The target was an addiction module toxin of the HicA family, from Chloroflexota.

Target sequence: MTRLPQIKGDRLVKALQKKDWYIDRSHGSHVIMRNDNKPGSKVVIPVHNKPIKPGILSNILKTTELTIEEIKGLL

Starting nanobody, numbered sequentially along its chain: QVKLEESGGGLVQAGGSLRLSCAASERSENIDRMAWFRQAPGAEREFVAVIRWASGRTYYADSVKGRFTISRDNAKVTVYLQMNNLKREDTAVYFCAVKVVRFSGGTTEINYYWGQGTQVTVSS

Modelled complex:
């Protein structure tokens, strides 16, 4: 199934915070998150009024090692 | 803007316990973390404990590990510091701090706020 959910960045940030990702800083409309349990980790979340583009969401899922189902349960 | 209201300080004998509270005038969903700091007379303000709001993960200064416990109540938007086995060196003004993150129309605001402080005095 290739249906990626329509998730806005602010909701994704809050979901990731429940998995120990924390907000390091922001730059413009982008939020930089890190996780102390994943050394050297860094994920950049665009926070706009529009849902995150599918390609960007896919990369975030790969970096955070979370599935769509896990994210949906954290929303 | 954001108000932090600390309470629970006071005078206590060495070996005793106190529980500090700090209520924030902010929506729970906008809180990144809340923390306690302390400042003894003539010293620099030092970190005591922090709780990451969404996950509940905690971290403590080495000097208080095993004696102090930080916790939170999401509904009351309140952080607590349970201080056990108090020592004279724990005497300080204890400050509550909060990191607030708000999202608004493609803009992210990150702000830090401090409380007024509450005095803890450990005698003998």
């Amino acid at each position: 199934m290739t249906r990626l959910p329509q998730i806005k960045g602010d909701r994704l940030v809050k979901a990731l915070q429940k998995k120990d990702w924390y907000i390091d800083r922001s730059h413009g409309s982008h939020v930089i998150m890190r996780n102390d349990n994943k050394p050297g980790s860094k994920v950049v979340i665009p926070v706009h009024n529009k849902p995150i583009k599918p390609g960007i969401l896919s990369n975030i899922l790969k970096t955070t090692e979370l599935t769509i189902e896990e994210i949906k349960g954290l929303l | 803007q954001v108000k932090l209201e600390e309470s629970g300080g006071g005078l206590v004998q060495a070996g005793g316990s106190l529980r500090l509270s700090c209520a924030a005038s902010e929506r729970s969903e906008n809180i990144d973390r809340m923390a306690w700091f302390r400042q003894a007379p003539g010293a620099e303000r030092e970190f005591v404990a922090v709780i990451r709001w969404a996950s509940g993960r905690t971290y403590y200064a080495d000097s208080v590990k095993g004696r102090f416990t930080i916790s939170r109540d999401n509904a009351k938007v309140t952080v607590y510091l349970q201080m056990n086995n108090l020592k004279r060196e724990d005497t300080a003004v204890y400050f509550c701090a909060v990191k607030v993150v708000r999202f608004s129309g493609g803009t992210t605001e990150i702000n830090y706020y401090w409380g007024q402080g509450t005095q803890v005095t450990v005698s003998s």

All structures and outcomes described here were computational predictions, judged at the binding interface rather than measured.

## Trial 1: R57→T and T108→A

In the binder's CDR2 loop, R57 formed a salt bridge with target D20, while T108 in CDR3 rested against target S26 and V31. Together, R57→T and T108→A improved predicted binding, and this variant became the current lead.

T57 kept hold of target D20 through a hydrogen bond, and the backbone of A108 bonded to target S26, although binder D32 lost its bond to target Q17. The smaller alanine may have let the backbone approach, but the trial did not separate the two changes.

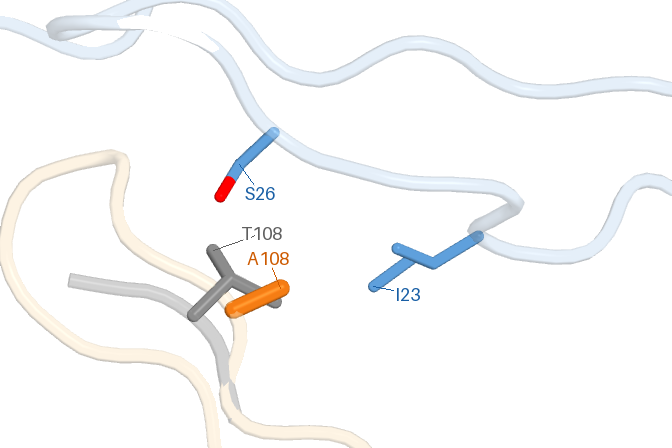
T108→A near target I23 and S26, with the old binder laid onto the new pose, the old side chain gray, the new one orange and target residues blue. Here and below, any dashes link polar atoms that lie close in one sampled model; the text goes by what most predictions agree on, which may be fewer bonds.

## Trial 2: A108→I

A108→I enlarged the residue whose backbone bonded to target S26. Predicted binding was unchanged, so alanine stayed. Isoleucine lay against target S26, S29, H30, V31 and V47 but lacked the backbone bond, suggesting an even trade of polar contact for packing.

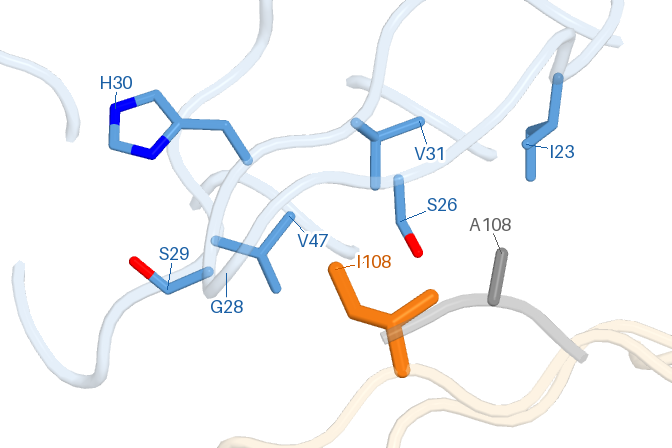
A108→I among target residues including S26, H30, V31 and V47.

## Trial 3: T107→H

Binder T107 only grazed target S26 and G28. T107→H left predicted binding about the same and was not kept. The histidine bonded to the backbone of target G28, perhaps gaining little over the bonds both groups could make with water.

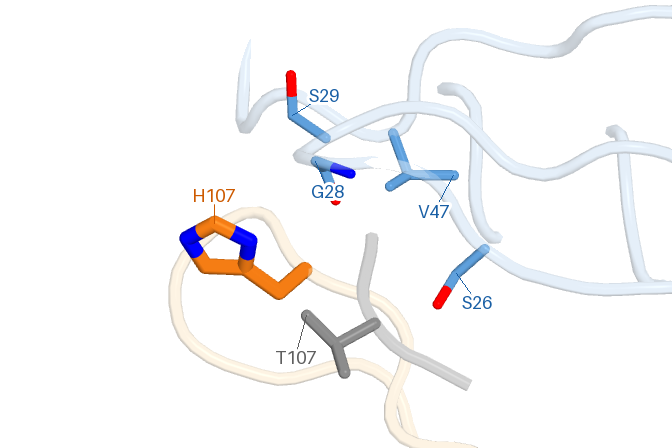
T107→H beside target S26, G28, S29 and V47.

## Trial 4: R52→K and T107→H

Binder R52 lay against target Y22 and formed a salt bridge with target D36. R52→K was paired with T107→H, at the lightly contacting CDR3 position. Predicted binding held steady, and the current lead remained.

Lysine preserved the salt bridge without the Y22 packing, while H107 made only glancing contact this time. Either positive side chain appeared adequate opposite target D36.

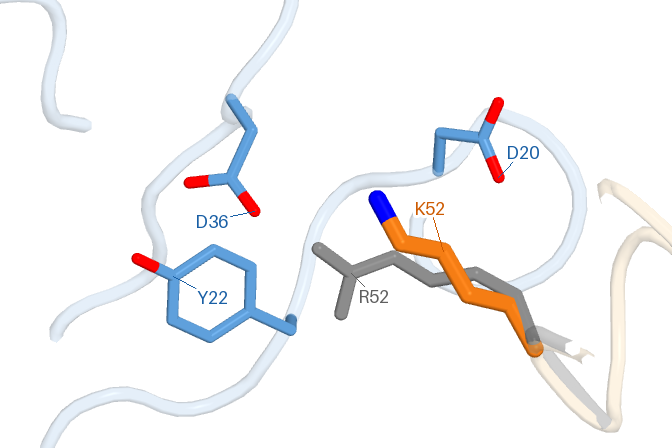
R52→K with target D20, Y22 and D36.

## Trial 5: S55→N and F103→Y

Binder S55 touched target K18 and hydrogen-bonded to D20, while binder F103 sat against target V13, I23 and V31. With S55→N and F103→Y, predicted binding was greatly reduced. The complex could not be modelled reliably, leaving its contacts unknown. A hydroxyl on that nonpolar patch was a plausible cause, though either change could have contributed.

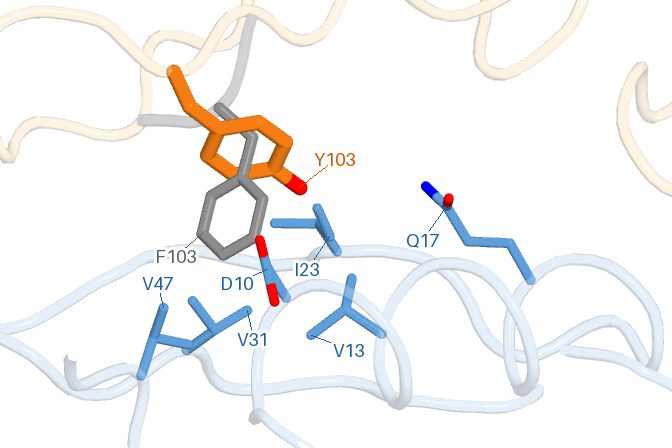
F103→Y laid onto the earlier design's pose, near target residues including V13, I23 and V31.

## Trial 6: G106→T

G106→T added a side chain where the binder skimmed target G28 through V31, and V47. The change reduced predicted binding. Threonine's contacts remained faint and shifted toward target H48 and N49, while binder I110 gained packing against target I23 and R25. These contacts did not explain the loss; the loop may have needed glycine's flexibility.

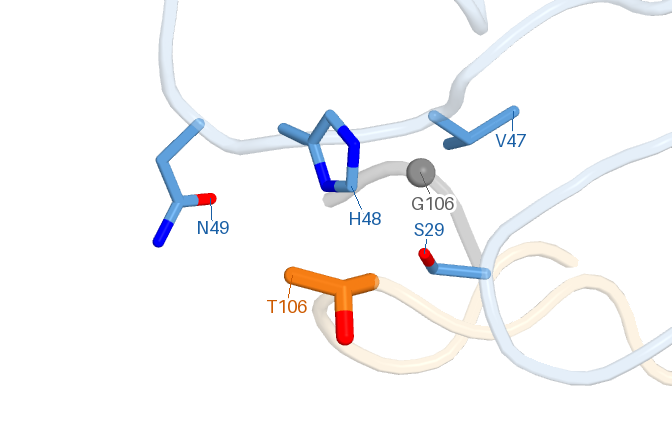
G106→T near target S29, V47, H48 and N49, with the old binder laid onto the new pose.

## Trial 7: F103→Y

F103→Y alone altered the ring that met target V13, I23 and V31. Predicted binding fell sharply, and no dependable pose emerged. One added hydroxyl was therefore enough to produce a loss like that of trial 5. It probably crowded the hydrophobic patch or was buried without a hydrogen-bond partner.

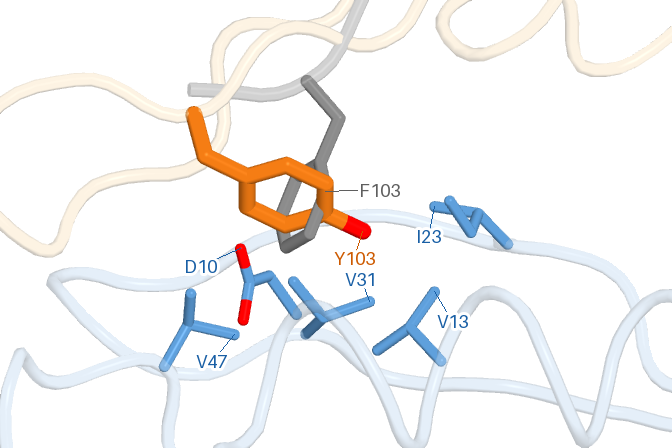
F103→Y with target D10, V13, I23, V31 and V47.

## Trial 8: R52→S and A108→K

R52→S replaced the binder's partner for target Y22 and D36, and A108→K altered the residue bonded to target S26. The pair greatly reduced predicted binding and left the binder's placement uncertain. Serine could not supply a salt bridge, and lysine may have fitted poorly near target V31, but their separate effects were unknown.

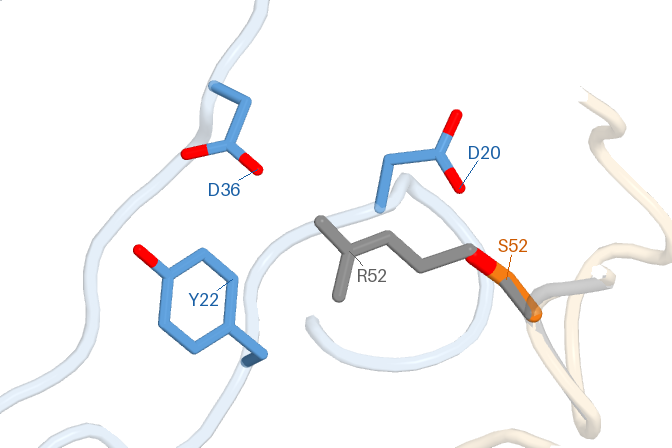
R52→S laid onto the earlier design's pose, beside target D20, Y22 and D36.

## Trial 9: S55→N and I110→L

Binder S55 contacted target K18 and D20, whereas binder I110 only brushed target I23, D24 and R25. Predicted binding was reduced by S55→N with I110→L.

Asparagine kept serine's contacts, and leucine settled against target I23 and R25. Binder F103 traded target V31 for K14, and binder D32 regained its bond to target Q17. Nothing in these contacts clearly accounted for the decline.

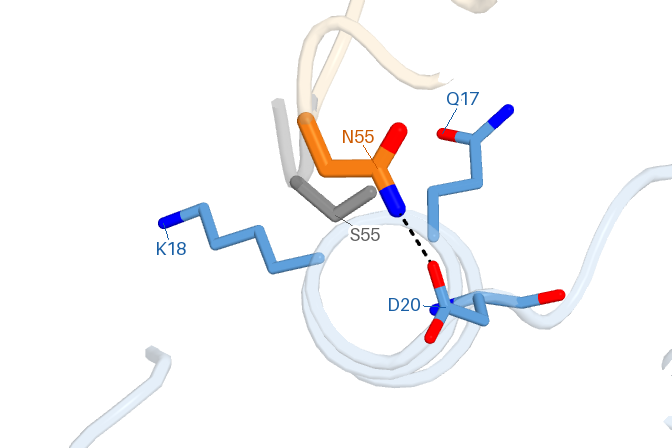
S55→N beside target Q17, K18 and D20.

## Trial 10: D32→Y and A54→D

In CDR1, binder D32 lightly touched target Q17, Y22 and I23; in CDR2, A54 fitted against target Q17 and K18. D32→Y with A54→D caused a large reduction in predicted binding, and no trustworthy pose was found. Tyrosine may have been too bulky, or the new aspartate may have been repelled by nearby target D20.

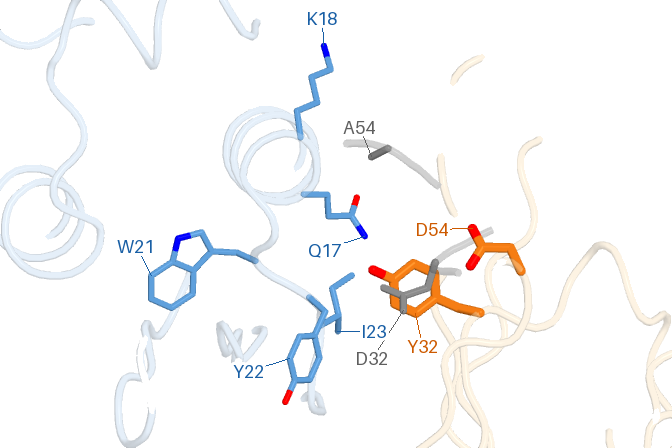
D32→Y and A54→D with target Q17, K18, W21, Y22 and I23.

## Trial 11: R52→Y and A108→V

R52→Y changed the arginine facing target Y22 and D36, while A108→V changed the alanine bonded to target S26. Predicted binding was reduced.

Tyrosine still met target Y22 but lost the salt bridge. Valine touched target S26, V31 and V47 without the backbone bond. Since a similar exchange had been tolerated with isoleucine at 108, the missing charge at 52 was the likelier cause.

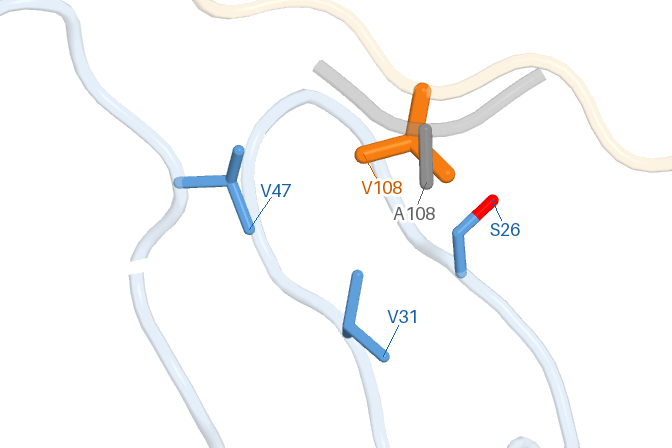
A108→V near target S26, V31 and V47, with the old binder laid onto the new pose.

## Trial 12: S55→Q and K99→L

Binder S55 hydrogen-bonded to target D20, and binder K99 to the backbone of target I23. Combining S55→Q with K99→L reduced predicted binding.

Glutamine bonded to the backbone of target K18 instead, and leucine scarcely reached I23. Binder D32 picked up target Q17, Y22 and I23, but binder A108 lost its bond to target S26. The lost bonds may have outweighed the new ones.

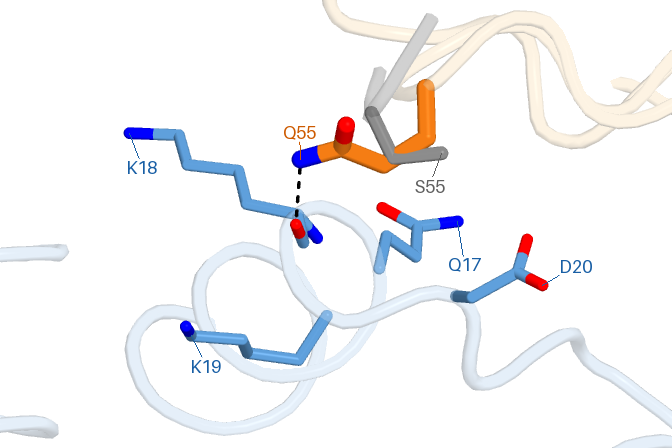
S55→Q beside target Q17, K18, K19 and D20.

## Trial 13: Y112→T

Binder Y112, in CDR3, had no persistent contact with the target. Y112→T greatly improved predicted binding, and the variant became the current lead.

Threonine made no lasting contact either, but the interface shifted. Binder D32 now lay against target Y22 and bonded to Q17 and the I23 backbone, while binder K99 lost its own bond to that backbone. Removing the large ring may have let the loops seat differently. The D32 contacts alone were an incomplete explanation, having also appeared in trial 12.

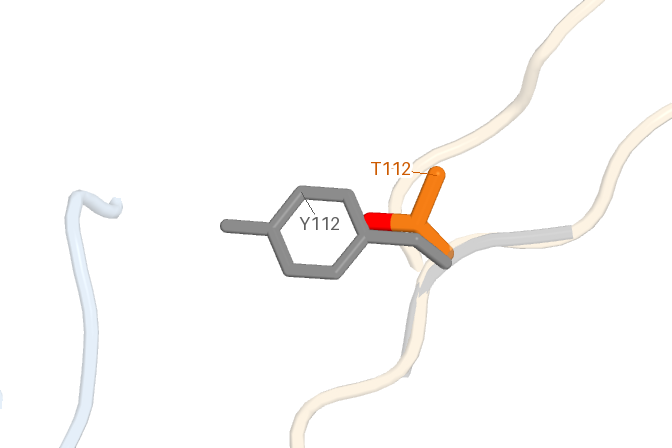
Y112→T, with the old binder laid onto the new pose and no target residue close enough to draw.

## Trial 14: S55→A and T58→A

Binder S55 now touched and hydrogen-bonded to target D20, while binder T58 had no stable target contact. Predicted binding improved with S55→A and T58→A, and both joined the current lead.

A55 stayed against target D20 without the bond, and A58 remained out of contact. The serine hydroxyl thus seemed dispensable, but the contacts revealed neither the reason for the gain nor which change supplied it.

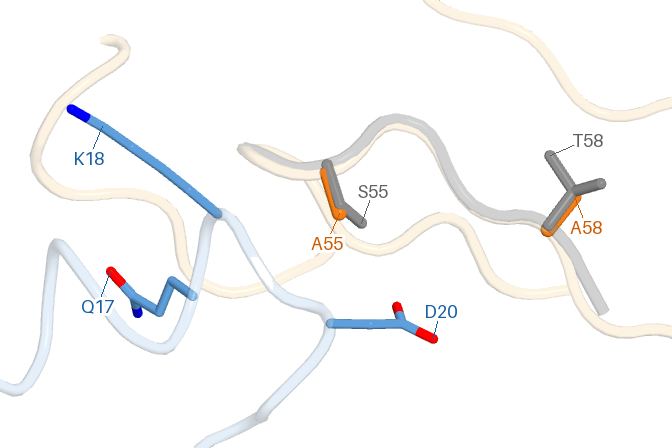
S55→A and T58→A with target Q17, K18 and D20.

## Trial 15: E29→D and V101→A

Binder E29 grazed target K14, and binder V101 rested on target I23. After E29→D and V101→A, predicted binding was unchanged, and neither was kept. Both shorter side chains drew back from their partners. Binder N30 gained a bond to target Q17, possibly offsetting some of this, although binder Y59 lost one to target N37.

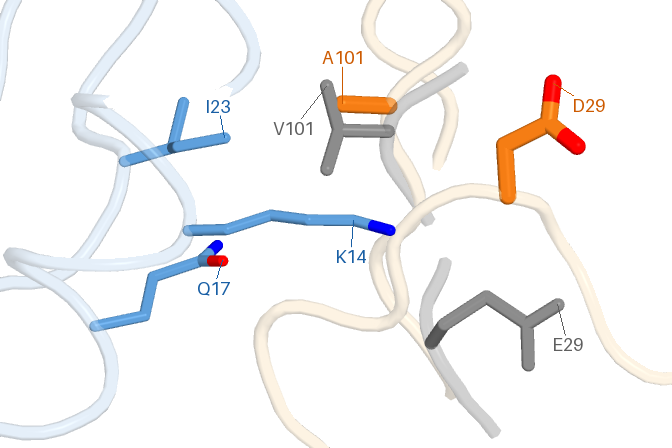
V101→A and E29→D with target K14, Q17 and I23.

## Trial 16: E29→D and T57→R

E29→D shortened the side chain brushing target K14, and T57→R restored arginine where threonine bonded to target D20. There was no appreciable change in predicted binding, so the current lead stood. D29 formed a salt bridge with target K14, while R57 merely leaned on target D20; the gain and loss may have balanced.

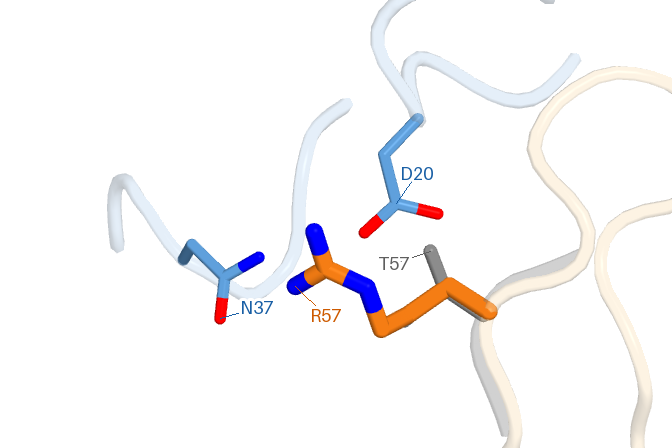
T57→R beside target D20 and N37.

## Trial 17: S28→A and E29→D

Binder S28 had no consistent target contact, and its neighbour E29 only just reached target K14. S28→A with E29→D left predicted binding unchanged, and both were set aside. A28 made no steady contact and D29 only grazed K14, suggesting that the previous trial's salt bridge was fragile.

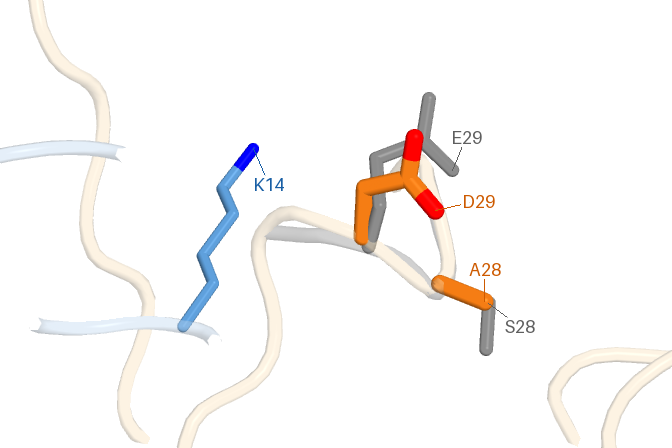
E29→D and S28→A with target K14.

## Trial 18: T57→R

On its own, T57→R replaced the threonine hydrogen-bonded to target D20. Predicted binding stayed level, and threonine was retained. Arginine formed a salt bridge with D20 this time, so the two interactions appeared interchangeable. This hinted that T108→A had mattered more in trial 1, although the surrounding design had since changed.

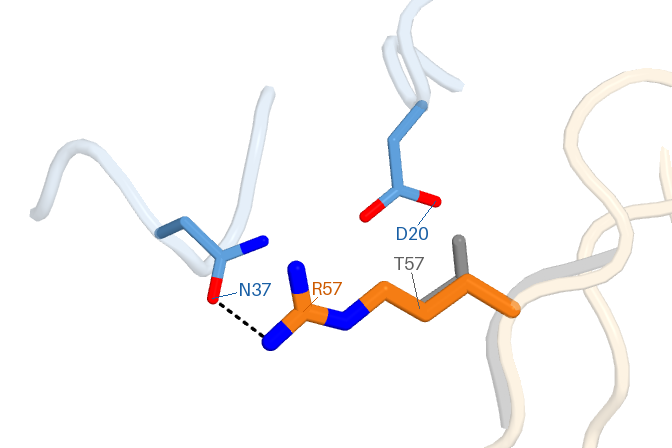
T57→R with target D20 and N37.

## Trial 19: E29→Y and R33→L

Binder E29 skimmed target K14, while binder R33 lay against target Y22 and bonded to the I23 backbone. E29→Y with R33→L greatly reduced predicted binding.

Neither new residue held a target contact, and new bonds from binder N30 and K99 did not compensate. Losing R33 was the likelier cause, since leucine's side chain cannot donate a hydrogen bond, but the change was not tested alone.

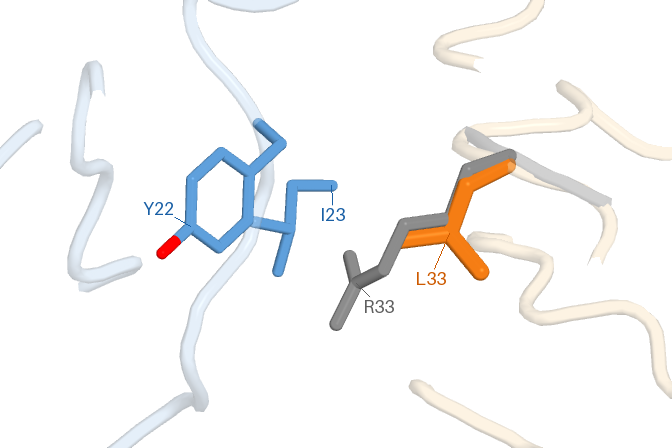
R33→L beside target Y22 and I23.

## The resulting design

The best design came from trial 14 and carried S55→A, R57→T, T58→A, T108→A and Y112→T. Its predicted binding was greatly improved over the start, and its interface was modelled with confidence.

Final sequence: QVKLEESGGGLVQAGGSLRLSCAASERSENIDRMAWFRQAPGAEREFVAVIRWAAGTAYYADSVKGRFTISRDNAKVTVYLQMNNLKREDTAVYFCAVKVVRFSGGTAEINTYWGQGTQVTVSS

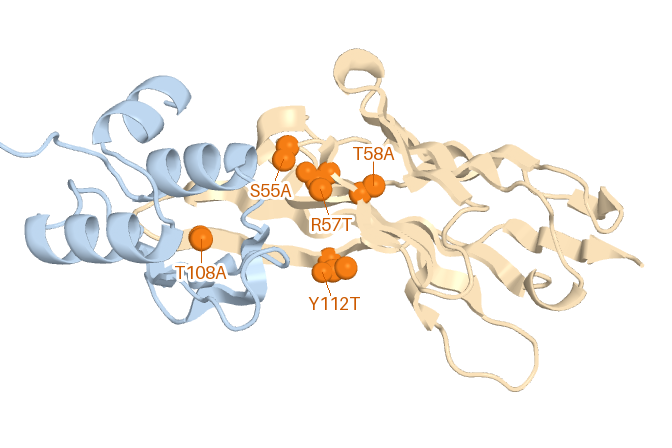
The whole final complex, with the target pale blue, the binder pale orange and side chains that differ from the start as orange spheres.

The predictions favored phenylalanine at binder position 103, against target D10, V13, K14 and V47, with binder V101 and I110 covering target I23. They favored polar D32 and R33 in the binder, both meeting target Y22 and the I23 backbone, and a positive side chain at 52 opposite target D36. Small binder residues A54 and A55 fitted along target Q17, K18 and D20, and binder Y59 bonded to target D20 and N37. Threonine or arginine served at binder position 57, and alanine or isoleucine at 108. Glycine at 106 and threonine at 112 were preferred despite little or no direct contact, possibly through loop shape.

The clearest changes to avoid were F103→Y and, less severely, G106→T. Paired changes also cautioned against removing the charge at binder position 33 or 52, placing an amide side chain at 55, or combining a bulky 32 with an acidic 54. Extra contacts around binder positions 29, 107 and 110 did not reliably improve predicted binding.